A nanobody against the C-terminal domain of Spo0A

The target was a protein from an unclassified member of the Caudoviricetes, annotated as the C-terminal domain of sporulation initiation factor Spo0A.

Target sequence: MNNRDEIKQELIGLGFNVNSKGIAYFIDAIEYIKENTLEWETMTIYEFIAKKHNSTISRVERTMRFAIEPAIKNIQEKYRYYYKINTSKFLNLIRIQMI

Starting nanobody sequence: QVQLQESGGGLVQAGESLRLSCAASGGTISNYAVGWFRQAPGKEREFVASILSFGLRRYAMDFVKGRFTISRDNSKNTLYLQMNSLKPEDTAVYYCAAGDLRSNVRRPSEYDYWGQGTQVTVSS

Here is the predicted structure of the unmutated complex.
């Protein structure tokens, strides 16, 4: 199983819609985090995704914000983090594992 | 809660390969940081490799330099360690462990669940 397929299957398991544009953006974001040890700002990730998909930062942010909604409860259970989850917090929970 | 059982250890000659398996029950390993540690006689238990959420993989840099590969099969709830080009200094009891995804995965103290270990002996 390649790296992107592994990421996708885990996102689906959390409740992301497999057919949404947003799941593709999260796959890109997670790959970015895995390759960039000094990344700690979500804006930089939005810029990367917007360039890759010929979109805007605003459209990327909205797409990801809506895509994460059905997964929030499962993310909270997986990381035992029972506070508000938004895109930035979810990506930071993943990034912390790099340290 | 989570129970871990290692297998696949044994006696091999230098240069050979082994694959270790760790079968998990009582919990789903994809919700844990899971990894391998090893302990040689008279030494402290040391980090080998871990796999985290989204396939994030961490390796101990000095002794695994492209020789070991950690993997996970979620459908079988099983963790693997493929060990290639084995050396006598790899001789140890290998332990499977599971811990919180928010933990420092290199430290044994951060893992709550441990297997009983499997002996790997590499002769020169």
């Amino acid at each position: 199983m390649n790296n992107r397929d592994e990421i996708k299957q885990e996102l689906i398991g959390l409740g992301f819609n497999v057919n949404s544009k947003g799941i593709a953006y999260f796959i890109d974001a997670i790959e970015y985090i895995k390759e960039n040890t000094l990344e700690w700002e979500t804006m930089t990730i939005y810029e990367f995704i917007a360039k890759k998909h010929n979109s805007t930062i605003s459209r990327v942010e909205r797409t990801m914000r809506f895509a994460i909604e059905p997964a929030i409860k499962n993310i909270q259970e997986k990381y035992r983090y029972y506070y508000k989850i938004n895109t930035s917090k979810f990506l930071n929970l993943i990034r912390i594992q790099m340290i | 809660q989570v129970q871990l059982q290692e297998s696949g250890g044994g006696l091999v000659q230098a240069g050979e390969s082994l694959r270790l398996s760790c079968a998990a029950s009582g919990g789903t390993i994809s919700n844990y940081a899971v990894g391998w540690f090893r302990q040689a006689p008279g030494k402290e238990r040391e980090f080998v490799a871990s796999i985290l959420s989204f396939g994030l993989r961490r390796y101990a840099m000095d002794f695994v330099k492209g020789r070991f590969t950690i993997s996970r099969d979620n459908s079988k709830n099983t963790l693997y360690l493929q060990m290639n080009s084995l050396k006598p200094e790899d001789t140890a009891v290998y332990y499977c462990a599971a811990g919180d995804l928010r933990s420092n995965v290199r430290r044994p103290s951060e893992y709550d669940y441990w297997g009983q270990g499997t002996q790997v002996t590499v002769s020169s």

Residues are numbered sequentially along each chain, not by an antibody scheme. All structures and effects on binding are computed estimates, not measurements.

The site was mostly helical. Target residues I7, L11, I30, F90 and I94 formed a hydrophobic patch, with acidic E6 and E10 beside it. The surface continued across K78, Y79 and R80 and the end of the chain around Q97 and M98.

In the starting nanobody, CDR2 placed F54 on the patch, L52 and L56 against target Q97, and S53 within hydrogen-bonding reach of target Y79 and Q97. Binder R58 bonded to the backbone of Q97 and M98, while R57 and framework R72 paired with the acidic residues. CDR3 set L101 and R102 against target Y79. Each variant was made from the best design so far, called the parent, and compared with it.

1. The complex between the target and the Y32R/F54Y variant was predicted to be far weaker than the parent's, and no reliable pose emerged. Binder Y32, in CDR1, had only grazed target R80, whereas F54 had covered the hydrophobic patch. Burying a tyrosine hydroxyl there may be costly, although an arginine near R80 could also have contributed.

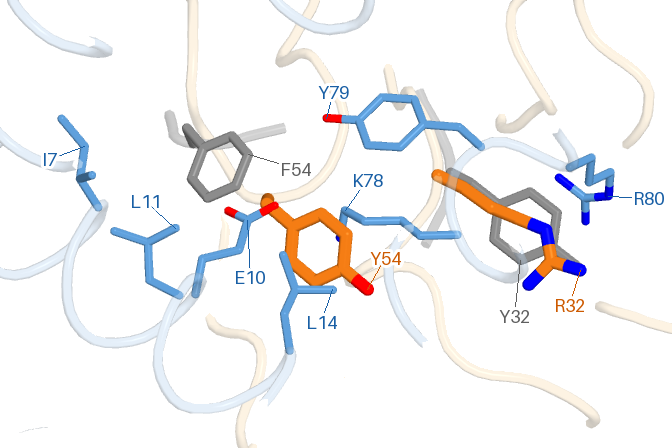
F54Y and Y32R, with old side chains in gray, new ones in orange, and target residues including I7, E10, L11 and R80 in blue. The close-ups each come from a single predicted structure, whose polar contacts are dashed; the text goes by what most predictions agree on, which may be fewer bonds.

2. Predicted affinity for Y32P/L52G was compromised. Proline in CDR1 lay against target Y79, but glycine in CDR2 gave up most of leucine's contact with target Q97. Although CDR3 gained packing on target I96 and Q97, the binder lost hydrogen bonds from S30 to K78 and from R58 to Q97, and the R72 salt bridge to E10. The new packing apparently did not repay these losses.

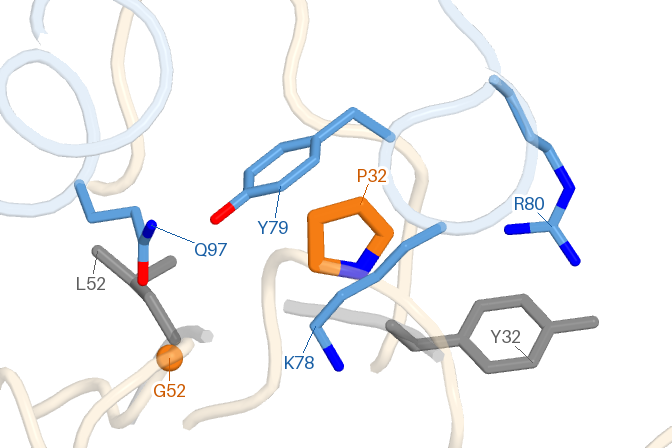
Y32P and L52G with target K78, Y79, R80 and Q97.

3. In the F54L/R102T variant, the modelled interaction was greatly weakened, and the binder could not be placed with confidence. Leucine offered less surface than phenylalanine for the hydrophobic patch, and threonine was probably too short to reproduce the hydrogen bond from binder R102 to the backbone of target Y79. Either change could have been responsible.

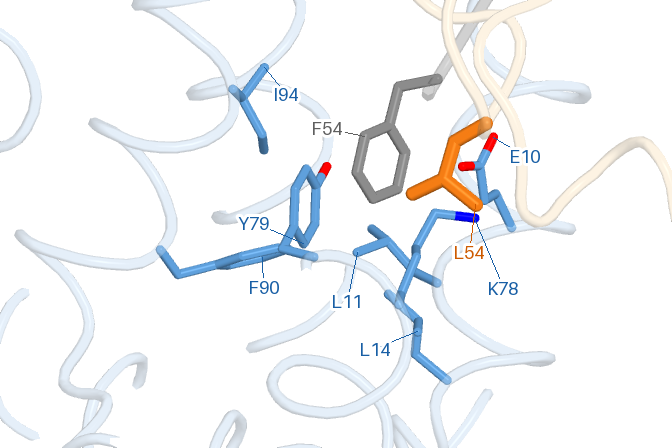
F54L among target residues including E10, L11, F90 and I94.

4. The effect of R57K/L101I was to lower predicted affinity. Lysine kept the charge of binder R57 but not its salt bridge to target E6. Isoleucine, which branches nearer the backbone, only brushed target Y79 and Q97, where L101 had rested on K78 and Y79. Binder R102 also came close to the like-charged target R80. Shape seemed to matter even when chemical class was conserved.

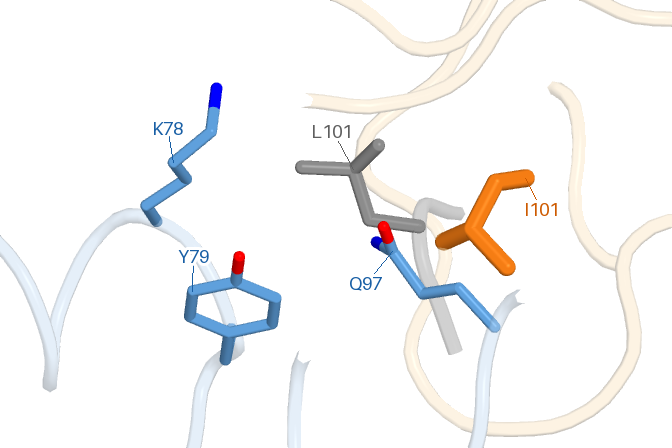
L101I beside target K78, Y79 and Q97.

5. I51V/S53D, applied to CDR2, yielded a binder predicted to be looser. Valine lost a marginal contact with target E6, while aspartate kept serine's hydrogen bonds to target Y79 and Q97 and added packing on these and K78. The contacts did not explain the decline, though partly burying a carboxylate may have carried a cost.

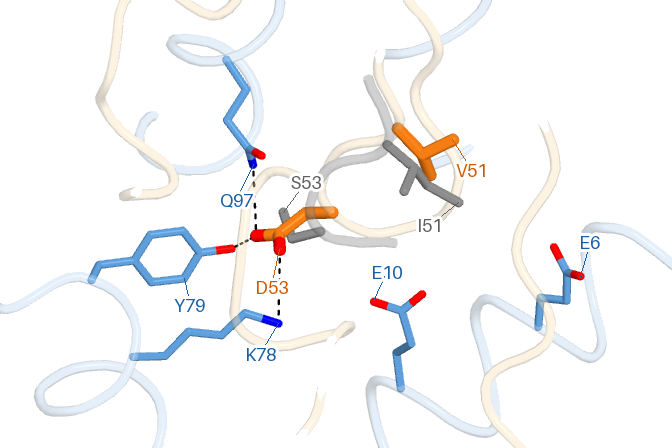
S53D and I51V with target E6, E10, K78, Y79 and Q97.

6. The T28S/R57P variant was predicted to bind far less tightly than the parent, with no dependable pose. Binder T28, in CDR1, had made no lasting contact, so suspicion fell on the proline, which removed the charge that paired with target E6 and may have distorted CDR2.

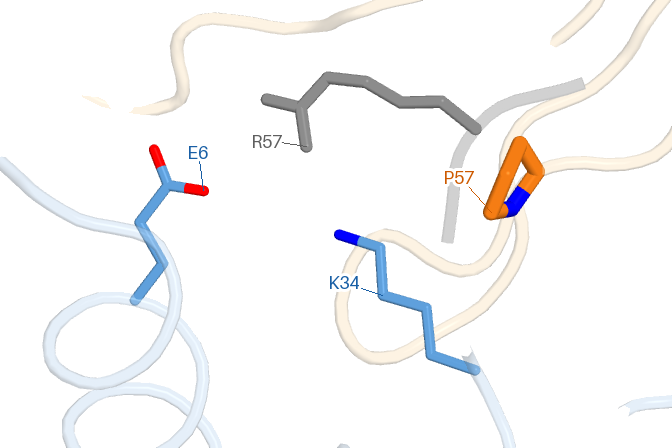
R57P with target E6 and K34.

7. Computed affinity for Y32N/L52S was severely compromised, and the binding geometry was left uncertain. Smaller polar residues replaced a binder ring near target R80 and a leucine lying on target Q97. As in variant 2, positions 32 and 52 changed together, so lost packing at one could not be separated from altered loop structure at the other.

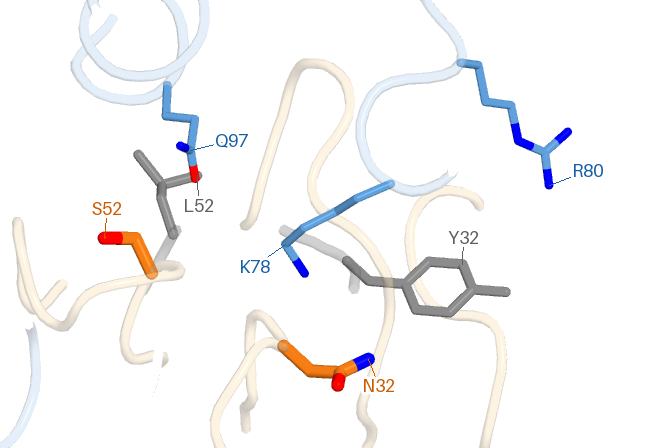
L52S and Y32N with target K78, R80 and Q97.

8. In the S53I/F54V variant, the predicted interaction was much weaker, and no trustworthy complex was obtained. Isoleucine lacked the hydroxyl that suited binder S53 to target Y79 and Q97, and valine had little of the reach of F54 across the hydrophobic patch. Two neighboring CDR2 anchors were probably damaged at once.

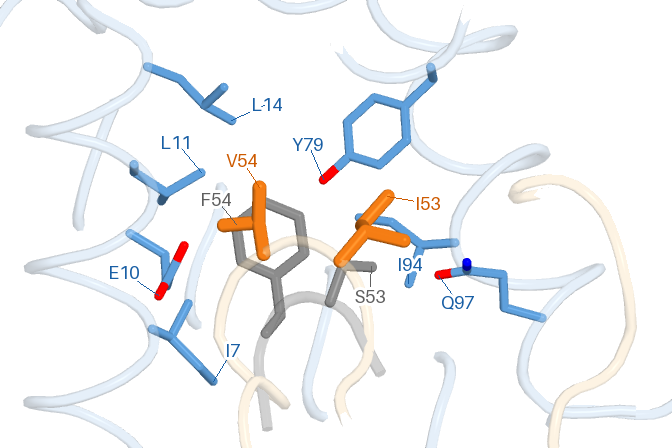
F54V and S53I with target residues including I7, L11, Y79, I94 and Q97.

9. N31V/S53G yielded a far looser binder in the prediction, without a well-defined pose. Binder N31, in CDR1, had made only a glancing contact with target K78. Glycine at 53 removed the side chain that bonded to target Y79 and Q97 and could have made CDR2 more flexible, so it was the likelier cause.

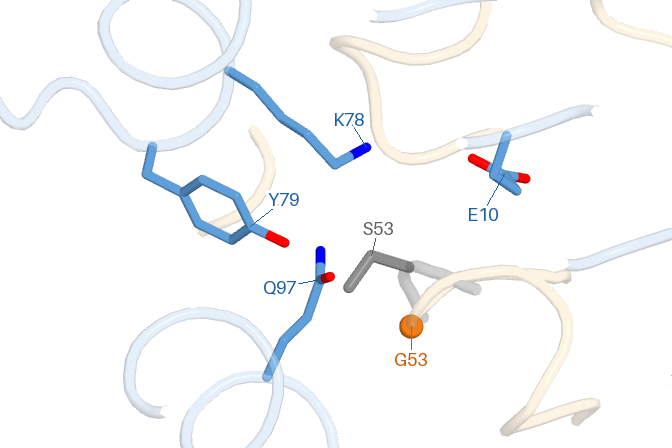
S53G with target E10, K78, Y79 and Q97.

10. The complex with the L52F/G55R variant was computed to be far weaker than the parent's, and its arrangement was unresolved. Binder G55 had sat near target E6, E10 and K34. Arginine might have complemented the two acids, but this part of CDR2 may need glycine's small size or backbone freedom. The bulkier ring at 52, beside target Q97, was another possible cause.

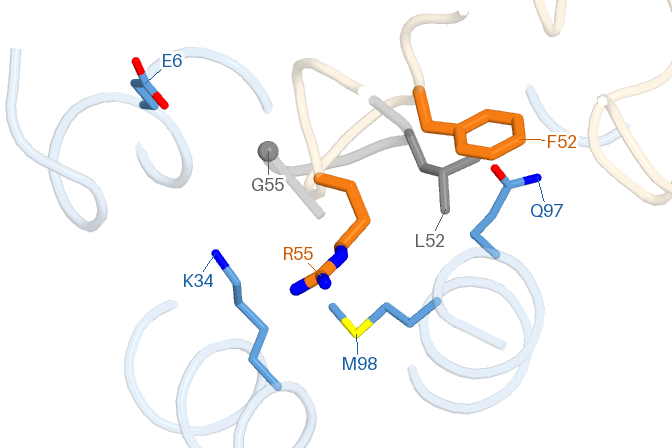
G55R and L52F with target E6, K34, Q97 and M98.

11. Expected affinity for S30Q/L52Y was reduced. Glutamine in CDR1 retained the backbone hydrogen bond to target K78. Tyrosine bonded to the backbone of target Q97 and lay against Q97 and M98, but binder L56 and R58 both lost their hold on Q97. The ring may have made its contacts at its neighbors' expense.

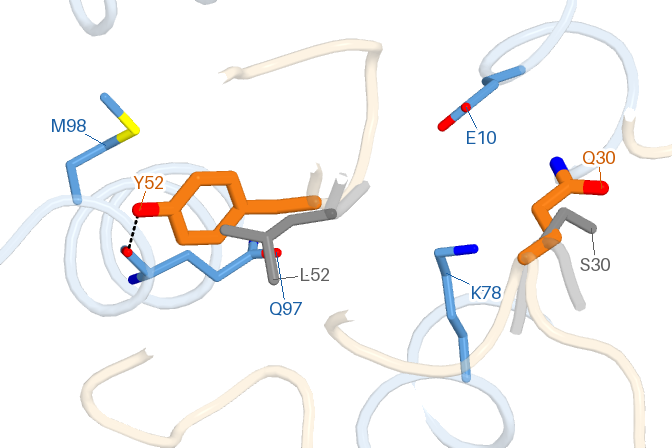
L52Y and S30Q with target E10, K78, Q97 and M98.

12. In the G55S/R57N variant, the computed interaction was sharply weakened, and no credible pose was found. Neutral asparagine could not replace the salt bridge from binder R57 to target E6, and serine added a side chain near target E6, E10 and K34. The result agreed with earlier losses involving these CDR2 positions but isolated neither.

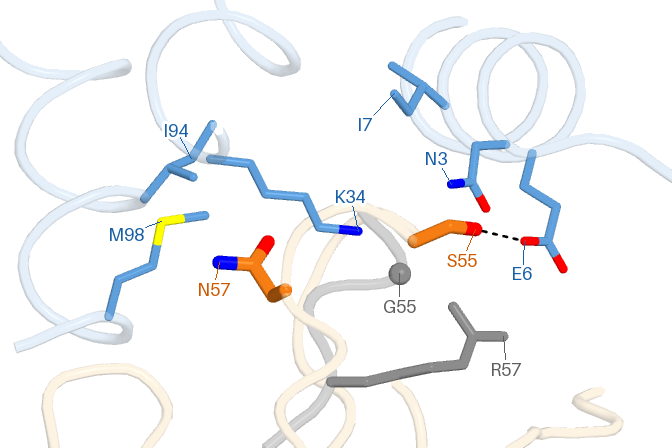
G55S and R57N with target residues including E6, I7, K34 and M98.

13. The effect of L52K/N104R was to raise predicted affinity, and this variant became the parent. Lysine preserved leucine's packing on target Q97 and added a hydrogen bond to its backbone, while binder R58 lost its own. In CDR3, arginine lightly touched target I99, where asparagine had made no steady contact. A slender chain ending in a hydrogen-bond donor plausibly suited position 52, although the gain belonged to the pair.

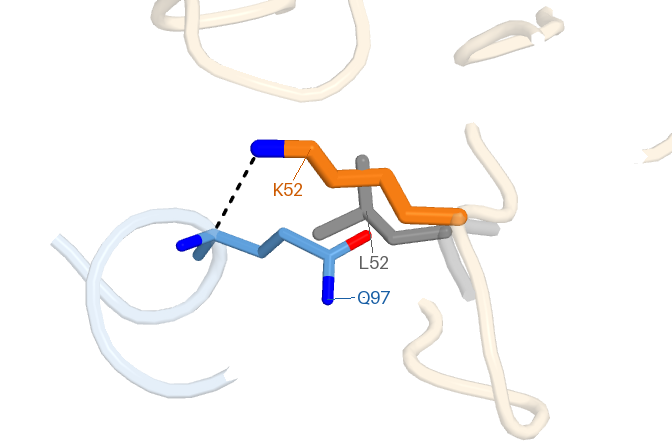
L52K beside target Q97.

14. S30T/S103R, applied to this new parent, yielded a binder predicted to be tighter, and both mutations were carried forward. Threonine kept the CDR1 backbone bond to target K78 and added packing on target E10, perhaps through its extra methyl group. Neither residue at CDR3 position 103 held a steady contact, so any contribution there was unexplained. The gain came despite binder R102 approaching the positive target R80.

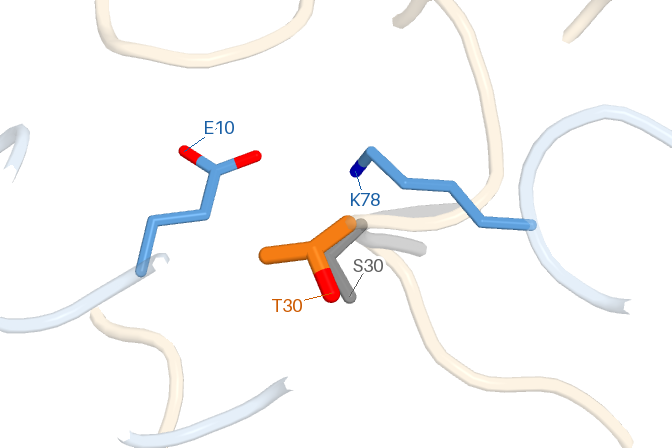
S30T with target E10 and K78.

15. The D100N/R102L variant was predicted to bind more tightly than the parent and replaced it. In CDR3, asparagine gave up a salt bridge that D100 had made to target R80, while leucine removed the positive charge near that same residue and settled against target Y79, L93 and I96. Binder L101 gained contact with Q97, and S53 lost a hydrogen bond to K78. Hydrophobic packing and relief of repulsion probably outweighed the lost polar contacts.

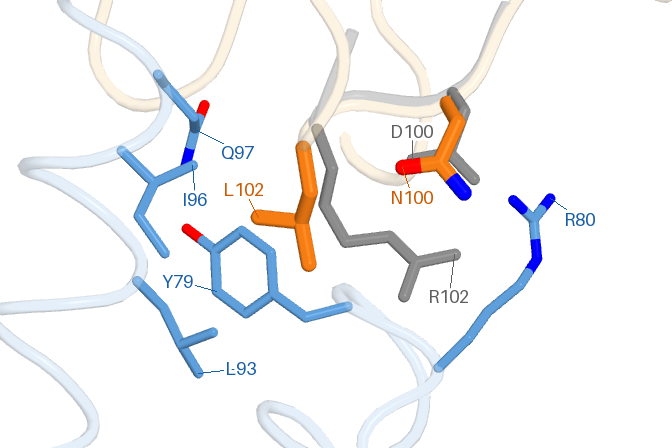
R102L and D100N with target Y79, R80, L93, I96 and Q97.

16. Predicted affinity for F54L/L101I was severely compromised, and the parent was retained. Leucine at binder position 54 still touched target E10, L11 and I94, but lost I7, I30, F90 and the backbone bond to K34. Isoleucine at 101 no longer reached target K78. Binder S53 exchanged Y79 for K78 as a partner, and R72 replaced R57 at target E6. Poorer coverage of the hydrophobic patch was a likely contributor.

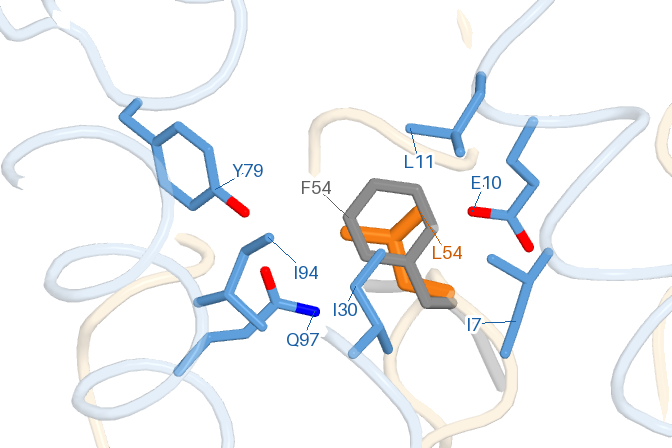
F54L with target residues including I7, E10, L11, I30 and I94.

17. In the F54L/D112E variant, the modelled interaction was weakened, and the parent again stood. Leucine kept contact with target I30 this time but still missed I7 and F90, and binder S53 lost its side-chain bonds to Y79 and Q97. The longer acid at CDR3 position 112 formed a salt bridge to target R80 where aspartate had no steady partner, and binder Y59 bonded to the backbone of M98. These additions apparently could not make up for the losses in CDR2.

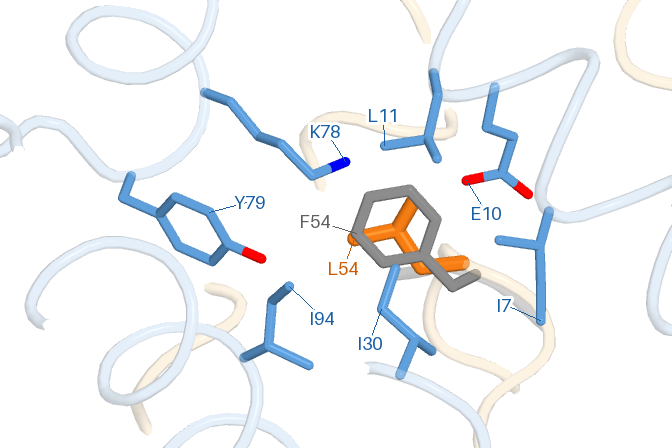
F54L with target residues including I7, L11, I30, Y79 and I94.

The best design was variant 15, which carried S30T/L52K/D100N/R102L/S103R/N104R. It was predicted to bind far more tightly than the starting nanobody, through a confidently modelled interface.

Final sequence: QVQLQESGGGLVQAGESLRLSCAASGGTITNYAVGWFRQAPGKEREFVASIKSFGLRRYAMDFVKGRFTISRDNSKNTLYLQMNSLKPEDTAVYYCAAGNLLRRVRRPSEYDYWGQGTQVTVSS

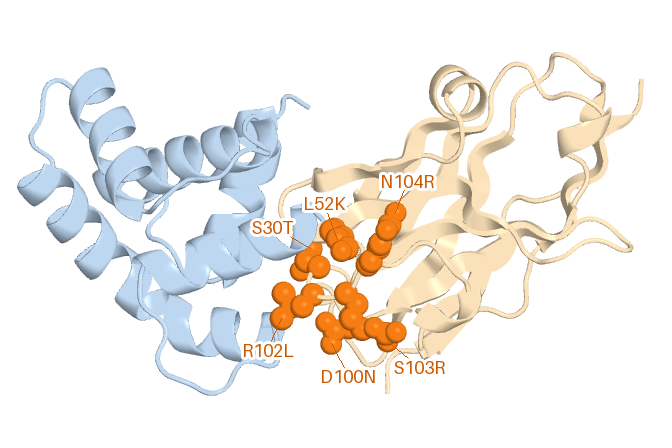
The whole final complex, with the target in pale blue, the binder in pale orange, and side chains that differ from the start as orange spheres.

The predictions favored a binder anchored by CDR2, with phenylalanine at 54 spanning the hydrophobic patch, serine at 53 bonding to target Y79 and Q97, glycine at 55, and arginine at 57 pairing with target E6. Lysine suited position 52, although only its packing on target Q97 persisted in the final model. Binder L56 and R58 held the end of the target chain and R72 paired with E10, but these three were never varied.

Around that core, the predictions favored threonine at 30 against target E10 and leucines at 101 and 102 over target Y79, with L102 extending to L93 and I96. Neutral N100 and arginines at 103 and 104 accompanied the gains while making little direct contact. Because every mutation came with a partner, these individual preferences remain inferences. On that basis, the changes to avoid were a smaller or hydroxylated side chain at 54, replacement of S53, G55 or R57, tiny or aromatic residues at 52, and isoleucine at 101.